The target is a nitrogenase related protein from Methanococcus.

Target sequence: MKIAIPILDEKTVCSHFGKTPFFMIFEVNENNEIIGSKKVGNSPCHGAAHETEQGHGGQGPGSTVQTLLSEGVNAVVFVNMGQRSVNALASVVELYQTSLEDVDAVLKEVLSGNLTKLN

Starting nanobody, numbered sequentially along its chain: QLQLVESGGGLVQAGGSLRLSCTASGSAYRMGWFRQGPGKEREFVASIRWYNGNTYYVDSVKGRFTISRDNAKNTLYLQMNSLKSEDTAVYYCAAARRILSPEFTHWGKGTRVTVSS

A model of the two together, with the target as the first chain:
Amino acid sequence: MKIAIPILDEKTVCSHFGKTPFFMIFEVNENNEIIGSKKVGNSPCHGAAHETEQGHGGQGPGSTVQTLLSEGVNAVVFVNMGQRSVNALASVVELYQTSLEDVDAVLKEVLSGNLTKLN
Amino acid sequence: QLQLVESGGGLVQAGGSLRLSCTASGSAYRMGWFRQGPGKEREFVASIRWYNGNTYYVDSVKGRFTISRDNAKNTLYLQMNSLKSEDTAVYYCAAARRILSPEFTHWGKGTRVTVSS
Repeated sequence: MKIAIPILDEKTVCSHFGKTPFFMIFEVNENNEIIGSKKVGNSPCHGAAHETEQGHGGQGPGSTVQTLLSEGVNAVVFVNMGQRSVNALASVVELYQTSLEDVDAVLKEVLSGNLTKLN
Repeated sequence: QLQLVESGGGLVQAGGSLRLSCTASGSAYRMGWFRQGPGKEREFVASIRWYNGNTYYVDSVKGRFTISRDNAKNTLYLQMNSLKSEDTAVYYCAAARRILSPEFTHWGKGTRVTVSS
């Protein structure tokens, strides 16, 4: 199981899924043992609130979603996520919403079943 | 299966320095160093949360010992400075893979450190 968390750094959650500069991806087995972790870069859209080309330029929420899907992610934990990203992800990954900003706390909450699954 | 191999132990004069290494064959959530002195129980020395680098130390080694990691080599280090005779022990590398459990469940065979007066 691969869990993605949008981050500012290895300790700090980014509250804006579509604008996140990085993801932390944890791979865990069915016994909640870590078998891998990595920080991956993200190419967020241009300011998220404005399209740079024809109102819906190629670097929007779809680019962030493509980054996650290319990594084979099974679950995403987020603070805020735009509706386009929700629509793109909800049929293919588990979505969990959190208010926490500490990466380690988020990881432990999702694994203990303490977060609400949106889908 | 996660395997841990220590190296770097030896004989050193009091006040001296020594660097221990531990190479891991796989991933861990935490890695750390424990030690067992003659006739004593194994005691915690230092640990690091692997993915974020957060460190923890027992009070008796703070300021003298530094735990660190090299992600590319999957290697844990313990830099031991200002060594004292009471630091004489077998030093064990340990790893915890379970995220929700505090237990260290994987252990190396240990490396001997002797601090002479």

All structures and binding outcomes here are computed predictions, not experimental measurements.

With Ser27 to Gly and Leu100 to Ile, the binder likely ranks below the starting design, which serves as the baseline. Gly27 hydrogen bonds to the backbone of target Ile35 but lacks serine's packing there. Leu100 rests against target helix residues Lys108, Leu111 and Ser112, whereas Ile100 reaches only Ser112. Binder Ile99 also loses its backbone hydrogen bond to target Asn32. These losses may outweigh packing gained elsewhere, and neither substitution is kept.

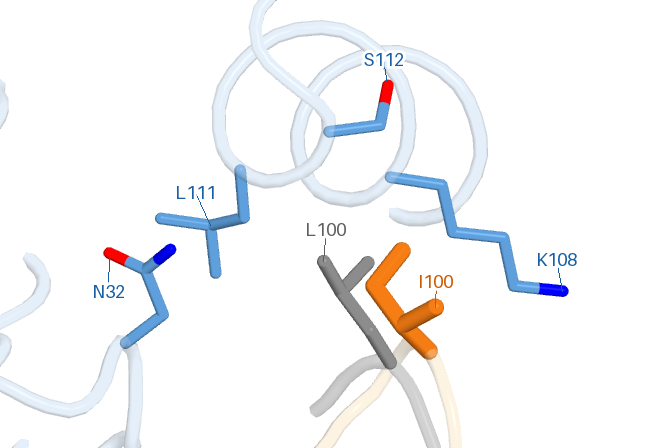
Leu100 to Ile near target Lys108, Leu111 and Ser112, with the old side chain gray, the new one orange and target residues blue. The close-ups each come from a single predicted structure, whose polar contacts are dashed; the discussion ignores those that don't recur across predictions.

With Ile99 to Leu and Leu100 to Ile in place, predicted binding falls sharply. In the baseline, Ile99 sits against a hydrophobic patch formed by target Ile34, Leu107 and Leu111. The new design cannot be placed reliably on the target. Since both substitutions preserve size and hydrophobicity, side-chain branching probably matters at one or both positions.

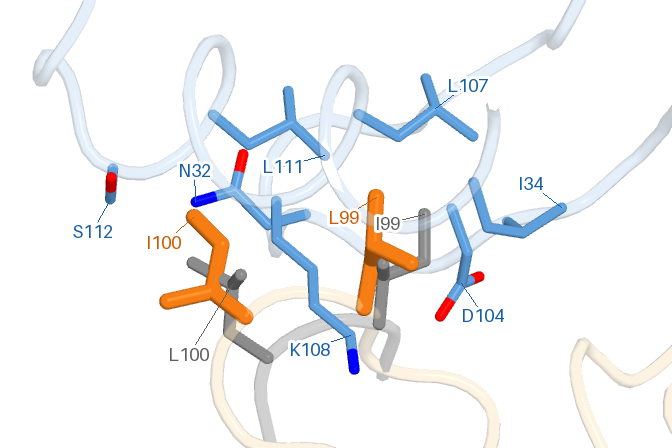
Ile99 to Leu and Leu100 to Ile beside target Ile34, Leu107, Lys108 and Leu111.

Carrying Arg98 to Gln and Leu100 to Gly, the modelled complex appears far less stable than the baseline. Glutamine removes a positive charge beside target Glu33, while glycine removes the side chain that meets the target helix and may loosen the binder's loop. No dependable binding geometry emerges to show which matters more.

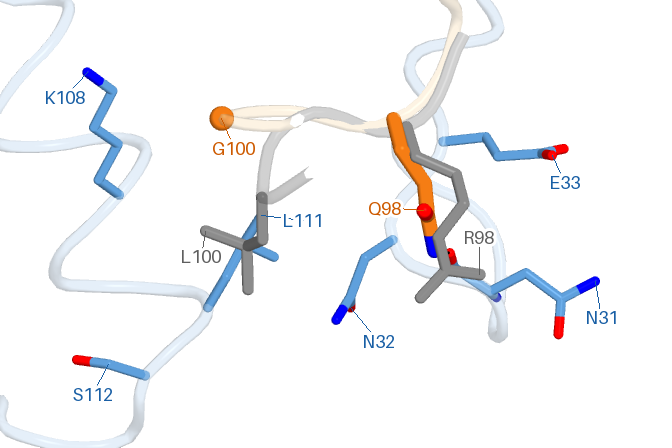
Arg98 to Gln and Leu100 to Gly near target Glu33, Lys108, Leu111 and Ser112.

The computed verdict on Arg98 to Leu and Leu100 to Tyr is greatly reduced binding. Leucine cannot complement the charge of target Glu33, and tyrosine may be too bulky for the helix surface that Leu100 covers. Both explanations are inferences, because the binder's placement is again uncertain.

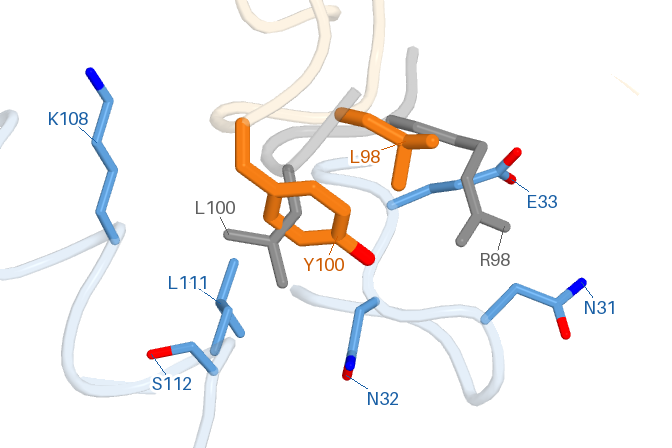
Arg98 to Leu and Leu100 to Tyr with target Glu33, Lys108, Leu111 and Ser112.

Arg49 to Ile, compared with the baseline, is predicted to enhance affinity for the target. Arg49 forms a salt bridge with target Asp104 but also lies near the positively charged target Lys108. Isoleucine only grazes Asp104, giving up attraction and repulsion together, and binder Tyr29 gains packing against target Ile34. The salt bridge apparently does not repay the cost of placing arginine here. This design becomes the baseline.

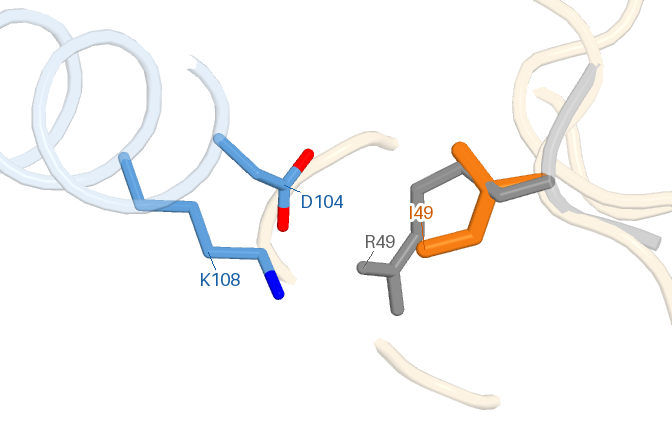
Arg49 to Ile beside target Asp104 and Lys108.

With Tyr29 to Phe and Ile49 to Ala, the binder likely ranks far below the baseline. Phenylalanine lacks the hydroxyl that lets Tyr29 hydrogen bond to target Asp104. Alanine removes little direct contact, though it might leave neighboring binder residues less supported. The complex has no trustworthy structure, and neither substitution can be blamed alone.

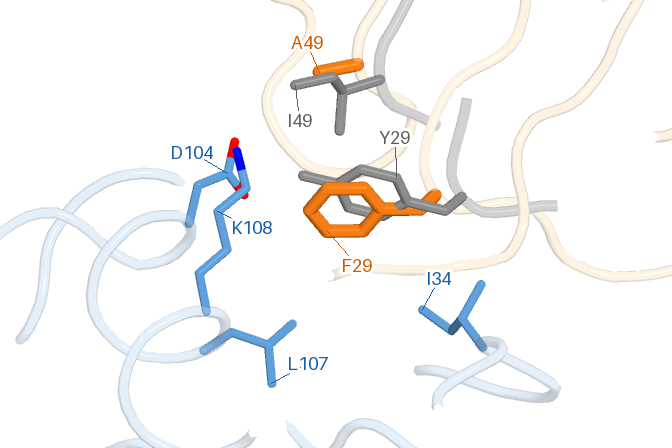
Tyr29 to Phe and Ile49 to Ala near target Ile34, Asp104, Leu107 and Lys108.

With Asn54 to Ser and Glu103 to Asp in place, predicted binding rises. Asn54 hydrogen bonds to target loop residue Lys11, which serine merely brushes, and binder position 103 has no lasting target contact in either form. Binder Tyr29 gains a hydrogen bond to target Lys108, so the benefit may be indirect. Both substitutions join the baseline.

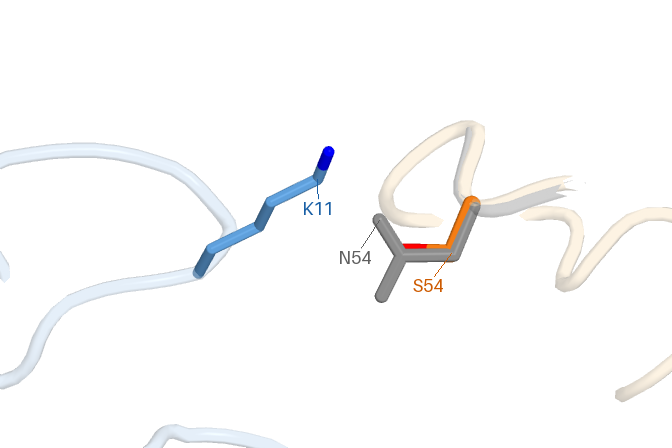
Asn54 to Ser beside target Lys11.

Carrying Ile49 to Arg, the modelled complex appears much less stable than the baseline. This reversal restores the salt bridge to target Asp104 and the like-charge approach to target Lys108, while binder Tyr29 loses its hydrogen bond to that lysine. It supports the inference that a salt bridge must be judged together with the charges around it.

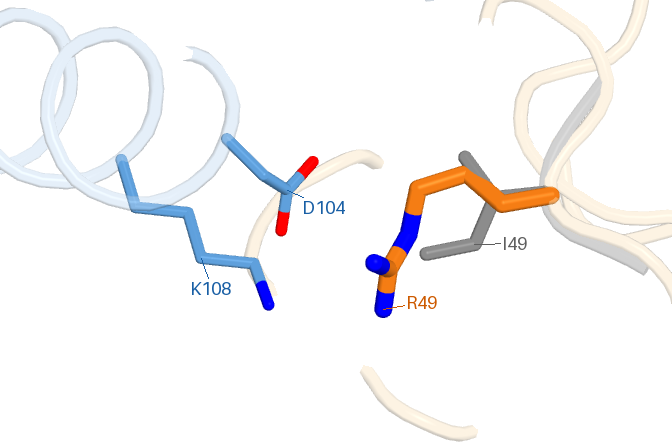
Ile49 to Arg with target Asp104 and Lys108.

The computed verdict on Ile49 to Arg together with Ala96 to Glu is reduced binding. Arg49 makes the same contacts as before, and Tyr29 again loses its bond to target Lys108. Glu96 has no persistent target contact, but binder Arg30 no longer sits near Lys108. Eased repulsion might explain why the penalty is milder than with arginine alone. Ile49 stays.

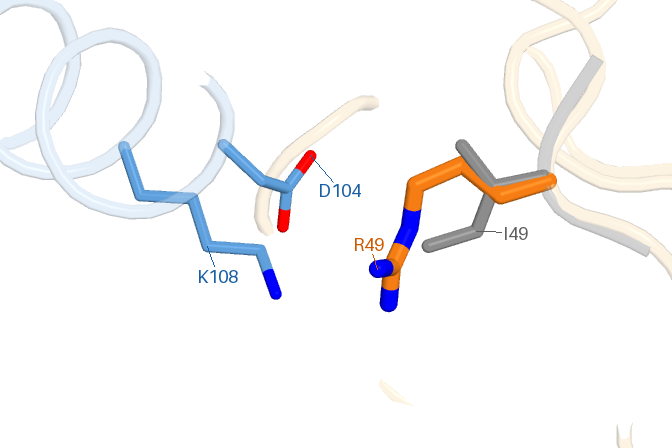
Ile49 to Arg, in the design also carrying Glu96, near target Asp104 and Lys108.

Ser27 to Arg with Arg97 to Pro is predicted to reduce affinity greatly compared with the baseline. Ser27 hydrogen bonds to the backbone of target Ile35, while Arg97 lies against target Glu33 and pairs backbone to backbone with target Ile34. The design finds no convincing fit. Arginine may crowd position 27, and proline, rigid and without an amide hydrogen, may disrupt the pairing.

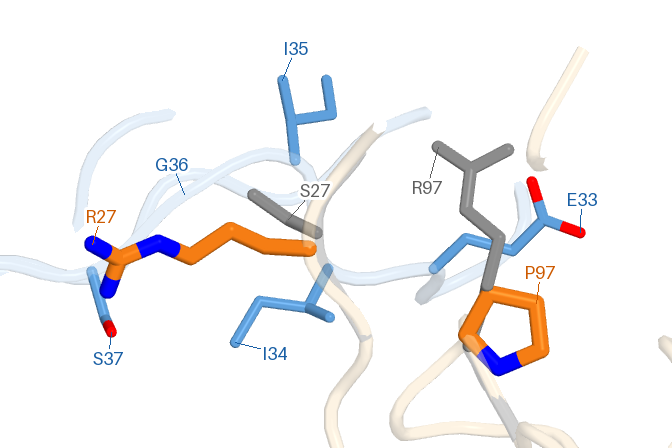
Ser27 to Arg and Arg97 to Pro, overlaid on the baseline pose, near target Glu33, Ile34 and Ile35.

With Arg98 to Ser, the binder likely ranks alongside the baseline. Arginine's packing against target Glu33 gives way to glancing contacts with target loop residues Asn31, Asn32 and Glu33, and binder Leu100 gains contact with Asn32. The arginine thus seems dispensable, which casts suspicion on position 100 in the earlier paired substitutions. The baseline keeps Arg98.

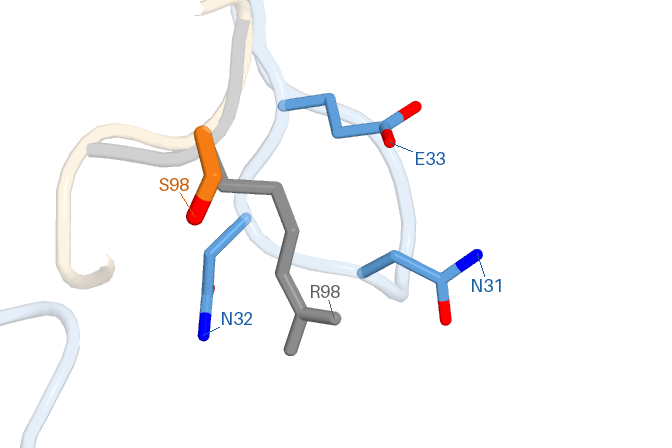
Arg98 to Ser beside target Asn31, Asn32 and Glu33.

With Asn52 to Thr and Ser54 to Asn in place, predicted binding falls steeply. Asn52 lies against target Glu10 and Lys11, a charged loop that branched threonine may fit poorly. Earlier designs accommodate Asn54, making Thr52 the likelier reason that no reliable complex is obtained, although it is not tested alone.

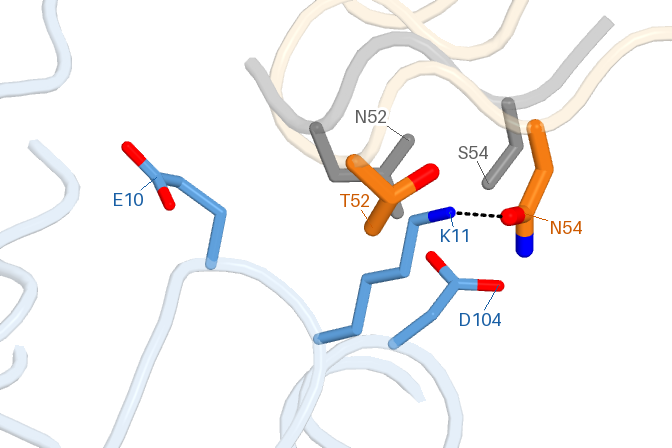
Asn52 to Thr and Ser54 to Asn near target Glu10, Lys11 and Asp104.

Carrying Ile99 to Val and Pro102 to Glu, the modelled complex appears more stable than the baseline. Valine, branched at the beta carbon like isoleucine, retains the backbone hydrogen bond to target Asn32 and the packing against target Ile34, Leu107, Lys108 and Leu111. Neither residue at binder position 102 steadily touches the target, and Tyr29 loses its bond to Lys108, so the contacts do not explain the gain. Both substitutions enter the baseline.

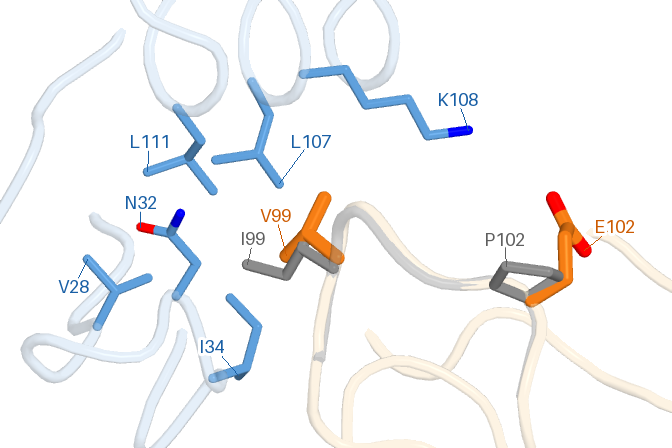
Ile99 to Val and Pro102 to Glu with target Asn32, Ile34, Leu107, Lys108 and Leu111.

The computed verdict on Ser54 to Gly and Leu100 to Phe is much weaker binding. Glycine skims target Lys11 as serine does, and phenylalanine meets the same target helix residues as leucine. Binder Arg30 is even relieved of its closeness to target Lys108. The contacts leave the loss unexplained, though an awkwardly fitting ring or added loop flexibility could contribute.

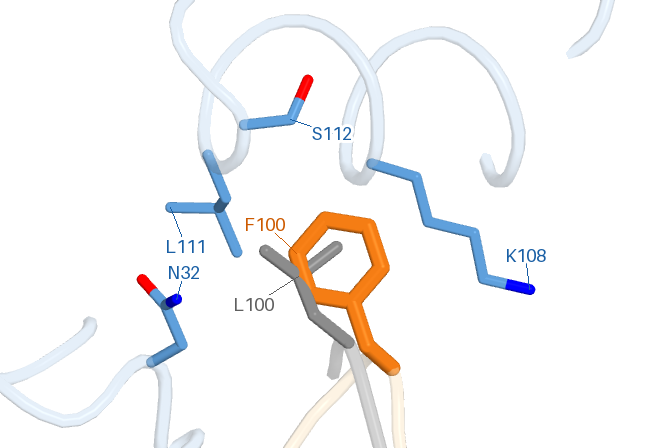
Leu100 to Phe beside target Asn32, Lys108, Leu111 and Ser112.

Tyr51 to Asp, compared with the baseline, is predicted to reduce affinity severely. Tyr51 nestles against Phe26 on a target strand and Val103 and Asp104 on the target helix, hydrogen bonding to both the backbone and side chain of Asp104. Aspartate removes the ring and would bring negative charge toward Asp104, plausibly explaining why the binder has no well-defined placement.

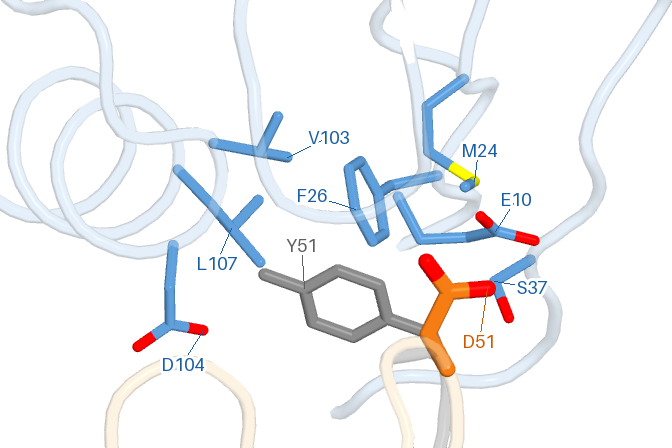
Tyr51 to Asp, overlaid on the baseline pose, near target Phe26, Val103 and Asp104.

With Ser27 to Ala and Tyr51 to Arg, the binder likely ranks far below the baseline. Alanine has no hydroxyl to offer the backbone of target Ile35, and arginine puts a flexible, charged chain where a ring met hydrophobic target Phe26 and Val103. Either could be costly, but the modelled arrangement is too uncertain to interpret.

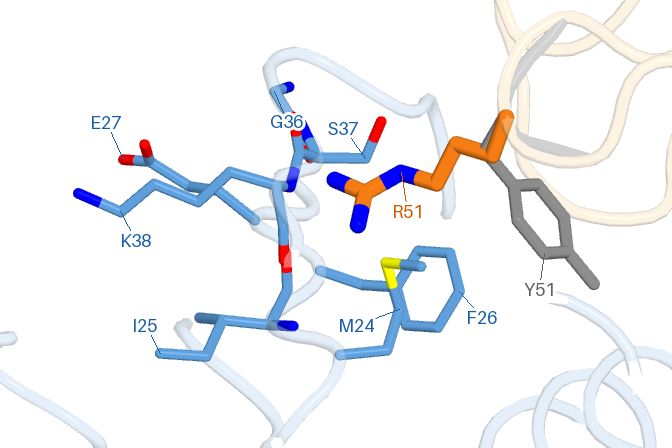
Tyr51 to Arg, overlaid on the baseline pose, near target Met24, Phe26 and Ser37.

Carrying Tyr51 to Ser and Arg98 to Leu, the modelled complex appears far less stable than the baseline. No credible binding mode emerges. Serine keeps a hydroxyl but is probably too short to reproduce tyrosine's contacts with target Phe26 and Asp104. Position 98 has tolerated serine, which points toward the loss of Tyr51, although leucine beside target Glu33 may also hurt.

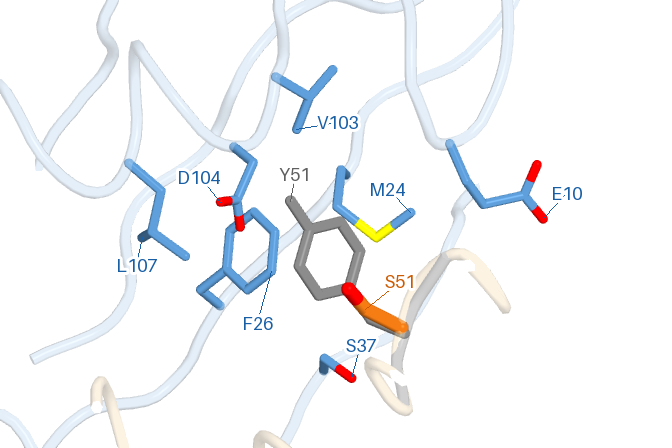
Tyr51 to Ser, overlaid on the baseline pose, with target Phe26, Val103 and Asp104.

The computed verdict on Tyr51 to Ile and Arg97 to Lys is sharply reduced binding. Lys97 preserves arginine's contacts with target Glu33 and Ile34. Ile51 still touches target Phe26 but loses target Val103 and all interactions with target Asp104. The substitutions are not separated, yet the contacts suggest that hydrophobicity alone cannot replace tyrosine's reach and hydroxyl.

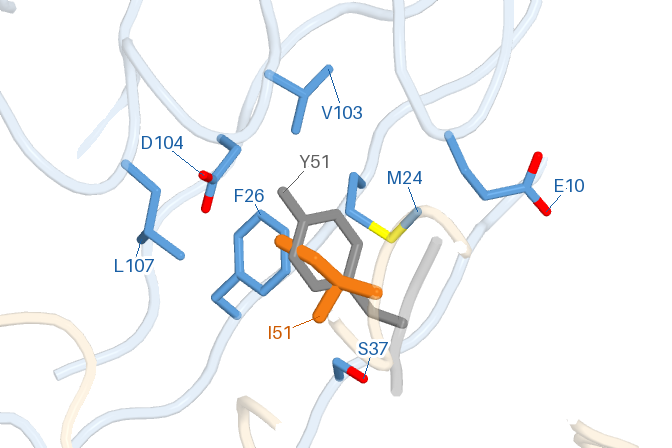
Tyr51 to Ile beside target Phe26, Val103 and Asp104.

The best design carries Arg49 to Ile, Asn54 to Ser, Ile99 to Val, Pro102 to Glu and Glu103 to Asp. It is predicted to bind far better than the starting nanobody, with a confidently modelled interface.

Final sequence: QLQLVESGGGLVQAGGSLRLSCTASGSAYRMGWFRQGPGKEREFVASIIWYNGSTYYVDSVKGRFTISRDNAKNTLYLQMNSLKSEDTAVYYCAAARRVLSEDFTHWGKGTRVTVSS

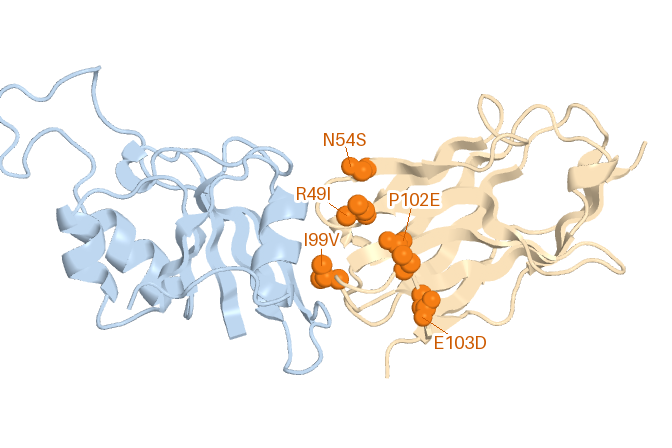
The final complex, with the target pale blue, the binder pale orange and side chains that differ from the start as orange spheres.

Against this target, the predictions favor tyrosine at binder position 51, covering target Phe26 and Val103 and hydrogen bonding to target Asp104, which binder Tyr29 also engages. They favor a beta-branched aliphatic residue at 99 against target Ile34, Leu107 and Leu111, and leucine at 100 along the helix. Binder Ser27 and the backbone at 97 and 99 hydrogen bond to the target backbone between Asn32 and Ile35, while binder Asn52 meets target Glu10 and Lys11. At binder position 49, uncharged isoleucine is preferred, and position 98 accepts serine. Ser54 with Asp103, and Val99 with Glu102, are supported only as pairs.

The predictions most directly disfavor arginine at 49, close to target Lys108, and aspartate at 51. Evidence from paired substitutions also argues against other replacements of Tyr51, any tested replacement of Ser27 or Leu100, and Phe29, Thr52, Pro97 or Leu99 in the binder.